Nanobody variants against a DUF1840 protein

A phenylalanine on a strand, surrounded by several binder side chains, marks this site on a DUF1840 domain-containing protein from Pseudomonadota. The binder is a nanobody, and both chains are numbered sequentially, with no antibody scheme. All structures and outcomes here are predictions from a modeled interface, not measurements.

Target sequence: MLVIFKSKAGGDIIMFEENAKQILDLLNKDTDKGIITAEQTADAIVKLENEIERRKMIEAQEKAERERIEKEEREKKEKEEEEEGKDPKDDRKKEVTRPEPPVSFSARTYPFMQLLKAANKKKKDIYWGVQT

Starting nanobody: EVQLLESGGGEVQPGGSLRLSCAASGFTFSSYYMSWYRQAPGKQREWVSTILTDGKTYYAESVKGRFTISRDNAKNTLYLQMSSLRAEDTAVYYCATQRDYYYILWPIAMDYWGQGTLVTVKP

Co-folded model of the target and the binder:
């Protein structure tokens, strides 16, 4: 199911239900329908900002671990090449299929954060439902 | 290098069926949301369907009950089974990959697009 967020403060935001739930659970709101009133937007912004900071720390730890793993794989490859006396142009690249870094939580939620800020500034409600 | 190659398009009669395929390479297929979009002549590209990394599926209202999205992570292949085709389904169909952004209609959400495969449903 799709969740459609509407406000006079901005354009529609359409999310998959699973993704909308991650934001709405944080705000203690139901996923199937609801409202963030203009008065509630300041608290919602603070809650989302706090979650962004919390996840930033986790993401930094995950980035450091990926960099450590990549360094180890590079050093292992270099040691294998030295031991084999390998022709450099015949080096079959041992690509560690590195997963691309996940999109940061702040980037994943950026349009919703912008809508919250616009609604707060313009004194408009945000409402949603599961439609289409 | 990332590649998305659609195939399986063609001409069909109204009420007919087609199965589209999208062969993917150059990224970790199982870690990405995969989507189908379509563009009819003279119209904007529209979202058709998305399958998430956990296998959950989502459909535009205009195709619910007629189209089925699926993926085979072992073959790095995305599928769209189209049934009960109508003239308004005539379009170029595009495979697209999406990182885990939370929205489906914001342009930055799609990292890569295929070149498209034409589906023509005769009037």
């Amino acid at each position: 199911m799709l969740v459609i967020f509407k406000s006079k403060a901005g354009g529609d935001i359409i999310m998959f239900e699973e993704n909308a739930k991650q934001i709405l659970d944080l705000l203690n709101k139901d996923t199937d329908k609801g409202i963030i009133t203009a008065e509630q937007t300041a608290d919602a912004i603070v809650k989302l900002e706090n979650e962004i900071e919390r996840r930033k720390m986790i993401e930094a730890q995950e980035k450091a671990e990926r960099e450590r793993i990549e360094k180890e794989e590079r050093e292992k490859k270099e040691k294998e090449e030295e031991e084999e006396g390998k022709d450099p142009k015949d080096d079959r690249k041992k690509e560690v299929t590195r997963p691309e870094p996940p999109v940061s939580f702040s980037a994943r939620t950026y349009p919703f954060m912008q809508l919250l800020k616009a609604a707060n500034k313009k004194k408009k409600d945000i409402y949603w439902g599961v439609q289409t | 290098e990332v590649q998305l190659l659609e195939s399986g398009g063609g001409e069909v009669q109204p009420g007919g069926s087609l199965r589209l395929s999208c062969a993917a390479s150059g990224f970790t297929f199982s870690s990405y949301y995969m989507s189908w979009y379509r563009q009819a002549p003279g119209k904007q590209r529209e979202w058709v369907s998305t399958i998430l990394t956990d296998g959950k599926t989502y459909y535009a209202e205009s195709v619910k009950g007629r189209f089925t999205i699926s993926r085979d992570n072992a073959k790095n292949t995305l599928y769209l089974q189209m049934s009960s085709l109508r003239a308004e389904d005539t379009a170029v169909y595009y495979c697209a990959t999406q990182r885990d952004y939370y929205y489906i209609l914001w342009p930055i959400a799609m990292d890569y697009w295929g070149q498209g495969t034409l589906v023509t449903v005769k009037p």

That phenylalanine is target F16. At the start, binder Y33, T50, L52, Y58 and I104 gather against it, while the CDR3 loop also reaches a target helix bearing A107, R108, Y110 and P111. Each design mutates the parent sequence, meaning the best one so far, and is compared with it.

What does W106H do in the binder's CDR3? It is predicted to stabilize the complex and joins the parent sequence. Tryptophan rests on target Y110 and P111, whereas histidine keeps only P111, and the nanobody shifts. Binder W47 gains target I14, binder Y58 gains target L2, and binder Y59 forms a backbone hydrogen bond to target Q131. An unfavorable approach between binder D54 and target E18, both negative, disappears, as do the contacts of binder Y32 and T50 with target E100 and F16, respectively. The benefit may come from this overall reseating.

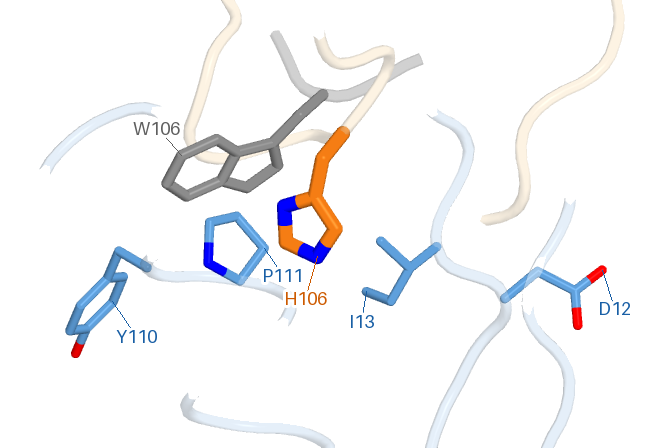
W106H beside target I13, Y110 and P111, with the old side chain gray, the new one orange and target residues blue. The close-ups each come from a single predicted structure, whose polar contacts are dashed; the text goes by what most predictions agree on, which may be fewer bonds.

How does H106I fare at the same position? Strong destabilization is predicted, so histidine stays. Its contact with target P111 has no counterpart to inspect, because the mutant cannot be placed reliably on the target.

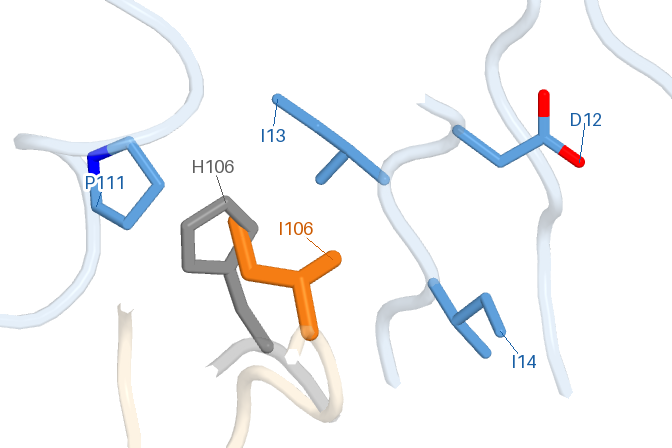
H106I with target D12, I13, I14 and P111.

What follows from Y101D, earlier in CDR3? The mutation is predicted to stabilize the complex and is carried forward. In the shifted pose, tyrosine touches and hydrogen-bonds to target E100. Aspartate instead lies against target V103 and hydrogen-bonds to its backbone. Binder R99 gains target V103 and the P101 backbone, and binder Y102 gains target A107, suggesting that a short hydrogen-bond acceptor helps its neighbors settle.

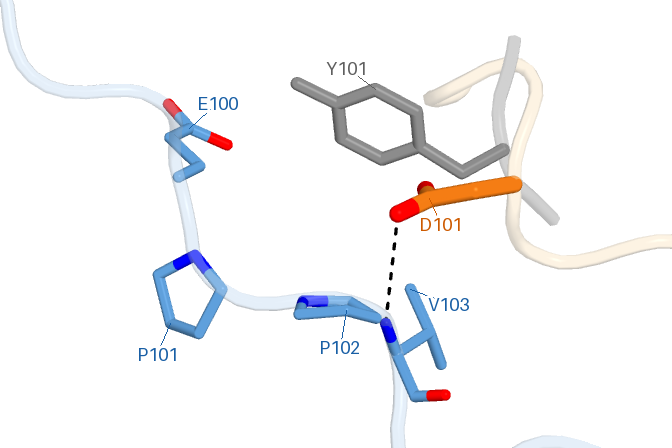
Y101D with target E100, P101, P102 and V103.

What about Y102Q next door? It is predicted to destabilize the complex. The tyrosine ring spans target V103, A107 and R108, while glutamine only grazes V103. Binder R99 loses its salt bridge to target E100, and binder D101 its hydrogen bond, so the ring may support this whole stretch of loop.

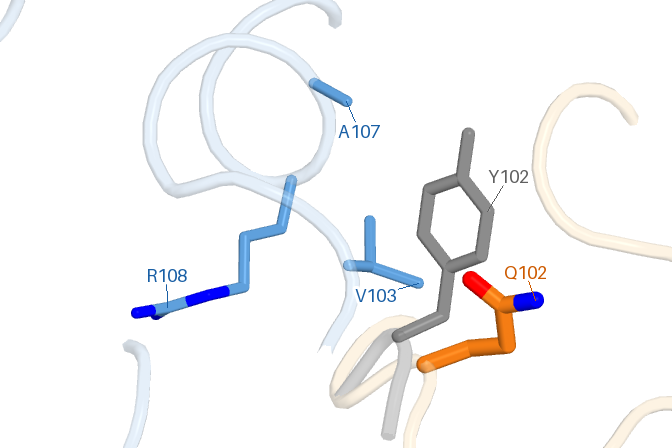
Y102Q with target V103, A107 and R108.

How does the positively charged Y102R compare with the parent sequence? The prediction is again a less stable complex. Arginine holds target V103 but misses A107 and R108, and binder D101 loses its hydrogen bond. Repulsion from target R108 could contribute, but neutral glutamine also falls short, making the missing ring the simpler explanation.

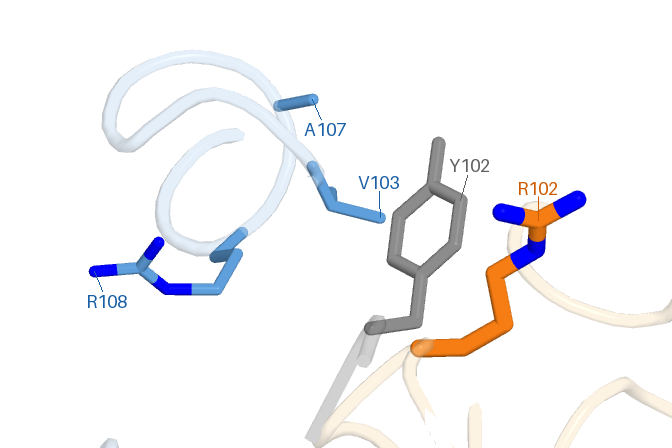
Y102R with target V103, A107 and R108.

What happens with Y58P in CDR2? This design is predicted to destabilize the complex. Tyrosine covers target M1, L2 and F16 and hydrogen-bonds to the M1 backbone. Proline reaches only L2, probably being too short to cover this hydrophobic patch, and binder Y102 loses target R108.

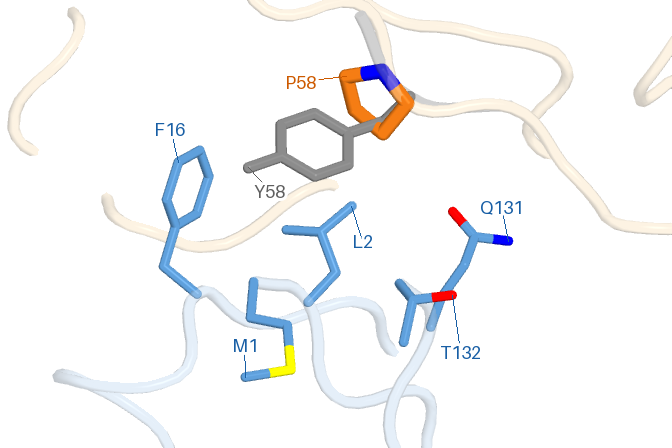
Y58P with target M1, L2 and F16.

Back in CDR3, what is the effect of Y103I? A large loss of stability is predicted. Tyrosine contacts target F16, N19 and R108, and its backbone hydrogen-bonds to that of F16. Isoleucine retains N19 and R108 and makes a backbone hydrogen bond to N19, but loses both links to F16. Branching close to the backbone may disturb that pairing.

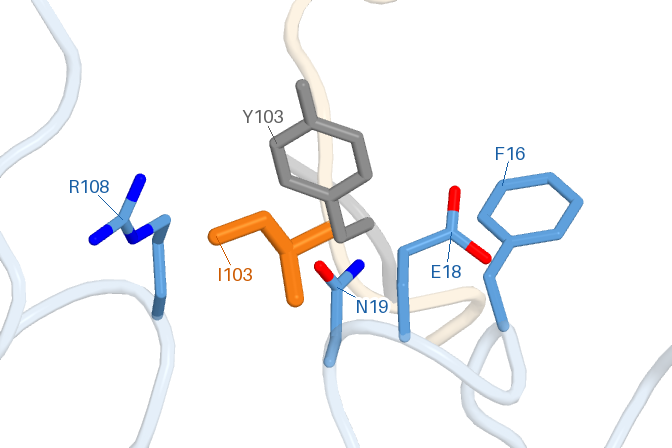
Y103I with target F16, E18, N19 and R108.

Where does R99N, near the start of CDR3, leave the complex? Predicted stability is essentially unchanged, and the parent sequence keeps arginine. Arginine forms a salt bridge with target E100, hydrogen-bonds to the P101 backbone and leans on V103. Asparagine merely brushes V103. Binder Y58 gains target Q131, but other contacts vanish, so the contacts do not explain the even result.

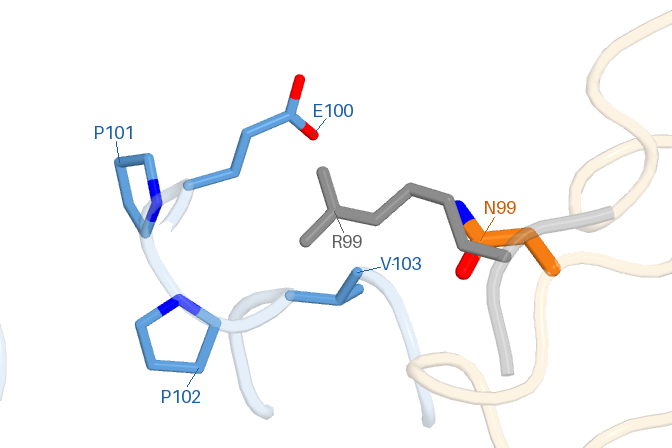
R99N with target E100, P101 and V103.

And R99S? Serine is predicted to destabilize the complex. It replaces arginine's links to target E100, P101 and V103 with no lasting contact, and binder Y58 and D101 lose their hydrogen bonds to the target backbone. Since asparagine is tolerated, lost charge alone is an unlikely cause; serine may simply be too small.

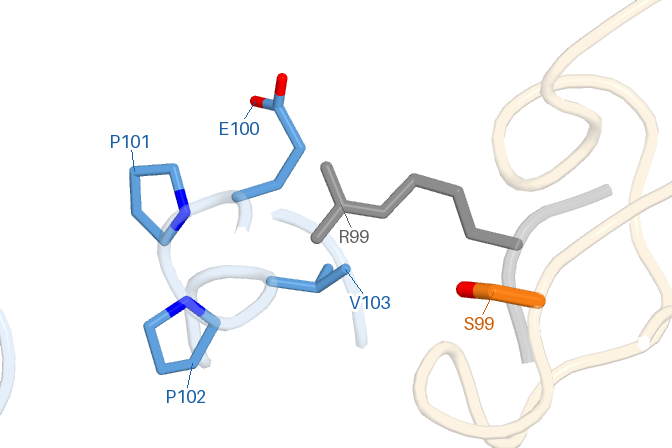
R99S with target E100, P101 and V103.

What comes of D101M in the same loop? It is predicted to destabilize the complex severely. Aspartate's hold on target V103 gives way to a glancing contact with target F16, and binder R99 and Y102 lose the contacts that arrived with aspartate. Like the earlier tyrosine, methionine seems less suited to this stretch of target backbone than a short polar group.

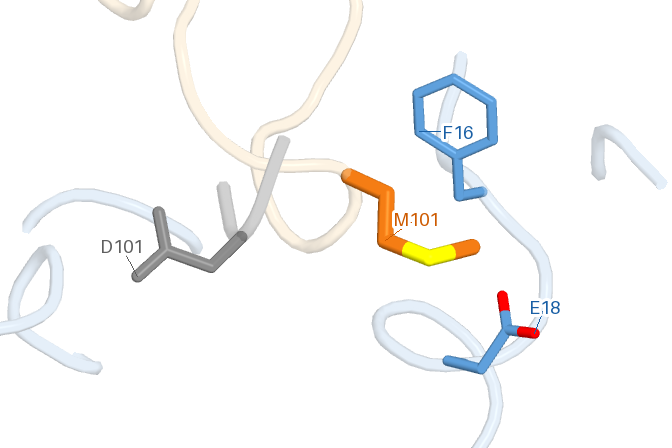
D101M with target F16 and E18, the old binder overlaid on the new pose.

How does Y103L turn out? Leucine is predicted to stabilize the complex, and it enters the parent sequence. It preserves tyrosine's backbone pairing with target F16 and its contacts with F16, N19 and R108, while adding E18. Leucine branches one carbon farther out than isoleucine, so their opposite outcomes point to shape more than hydrophobicity.

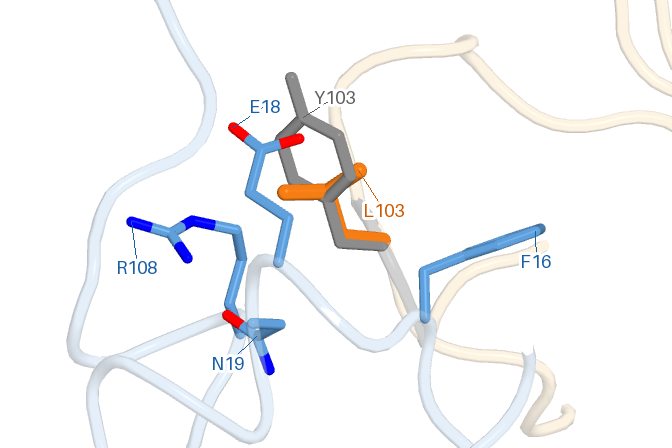
Y103L with target F16, E18, N19 and R108.

What does H106I do now that binder D101 and L103 are present? Once more, the predicted destabilization is large. Isoleucine keeps histidine's contact with target P111 and adds I13, but binder Y102 loses target A107 and R108, and binder I108 loses target Y110. The local gain appears to cost the loop much of its grip on the helix.

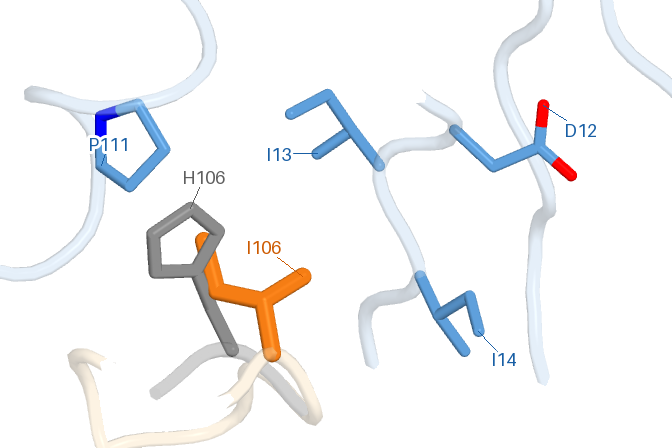
H106I with target D12, I13, I14 and P111.

What about the adjacent mutation L105Y? It is predicted to destabilize the complex greatly. In the parent sequence, leucine nestles among target L2, I14 and F16 and pairs its backbone with I14, a role binder I104 fills in the starting pose. The mutant has no dependable modeled pose, though a tyrosine could plausibly be too bulky here.

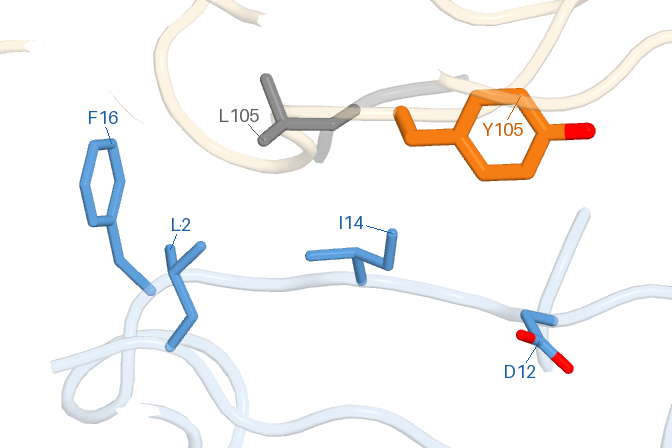
L105Y with target L2, I14 and F16.

Returning to CDR2, how does Y58L fare? Predicted stability drops sharply. Tyrosine lies across target L2 and F16, whereas the leucine design's placement is too uncertain to read. Together with proline, this suggests a preference for an aromatic ring, although the contacts cannot say why leucine costs so much.

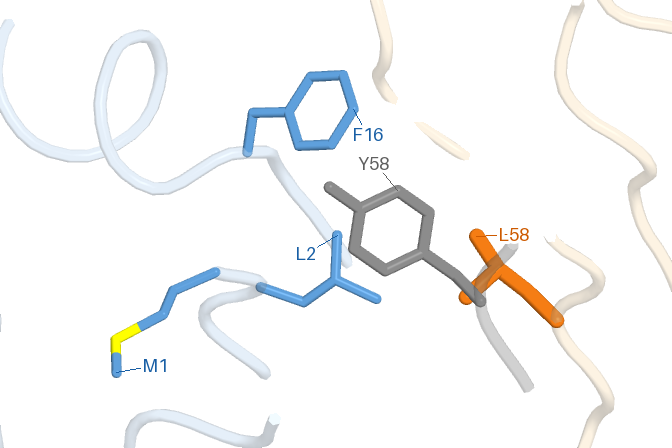
Y58L with target M1, L2 and F16.

What does H106M bring to CDR3? Methionine is predicted to destabilize the complex. It touches target I13 in place of histidine's partner P111, and binder Y102 loses target R108. As with isoleucine, reaching the strand seems to come at the expense of the helix.

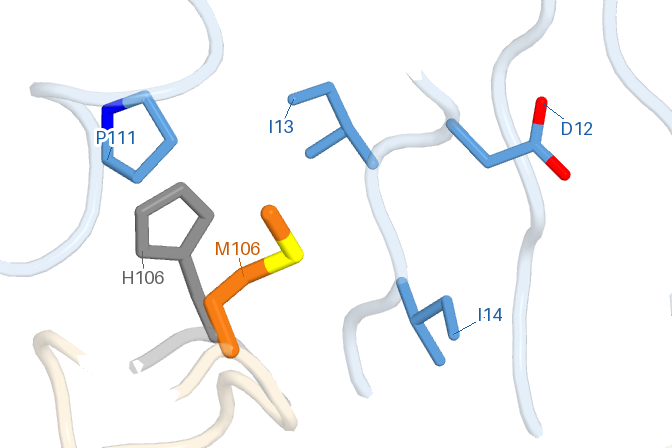
H106M with target D12, I13, I14 and P111.

How does the complex respond to Y102V? It is predicted to be much less stable. Tyrosine's broad contact with target V103, A107 and R108 dwindles to light touches on V103 and R108. Binder I104 picks up target R108, but this apparently cannot replace the ring.

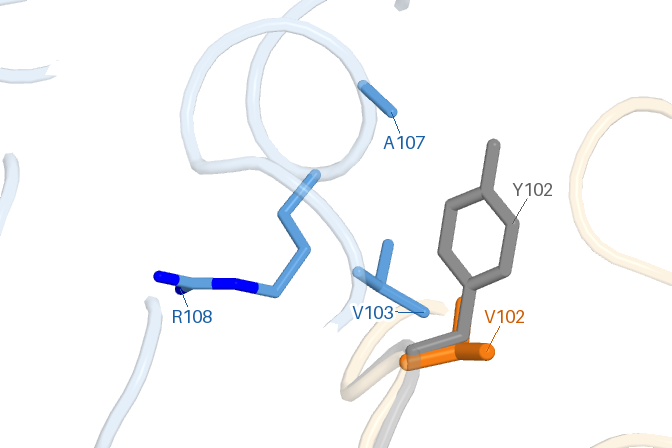
Y102V with target V103, A107 and R108.

The best design overall is W106H+Y101D+Y103L, predicted to form a far more stable complex than the starting nanobody, with a confidently modeled interface.

Final nanobody: EVQLLESGGGEVQPGGSLRLSCAASGFTFSSYYMSWYRQAPGKQREWVSTILTDGKTYYAESVKGRFTISRDNAKNTLYLQMSSLRAEDTAVYYCATQRDDYLILHPIAMDYWGQGTLVTVKP

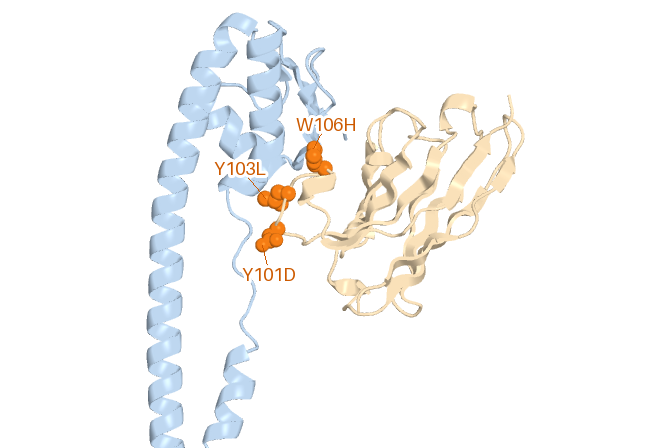
The final complex, with the target pale blue, the binder pale orange and the side chains of W106H+Y101D+Y103L as orange spheres.

The predictions favor a binder that covers the target's hydrophobic L2, I14 and F16 patch, here with binder Y33, W47, L52, Y58, L103 and L105. Binder position 58 does best with tyrosine, and positions 103 and 105 with leucines whose backbones pair with the target strand. Toward target V103 and the helix, they favor a short acceptor such as aspartate at binder 101, a tyrosine ring at 102 and a compact histidine at 106 against target P111. Binder position 99 accepts arginine or asparagine.

The same predictions argue against side chains that branch next to the backbone at binder 102, 103 and 106. They also disfavor proline or leucine at 58, serine at 99, methionine at 101 or 106, glutamine or arginine at 102, and tyrosine at 105. The preferred side chains are those that let CDR3 hold the target's strand and helix together.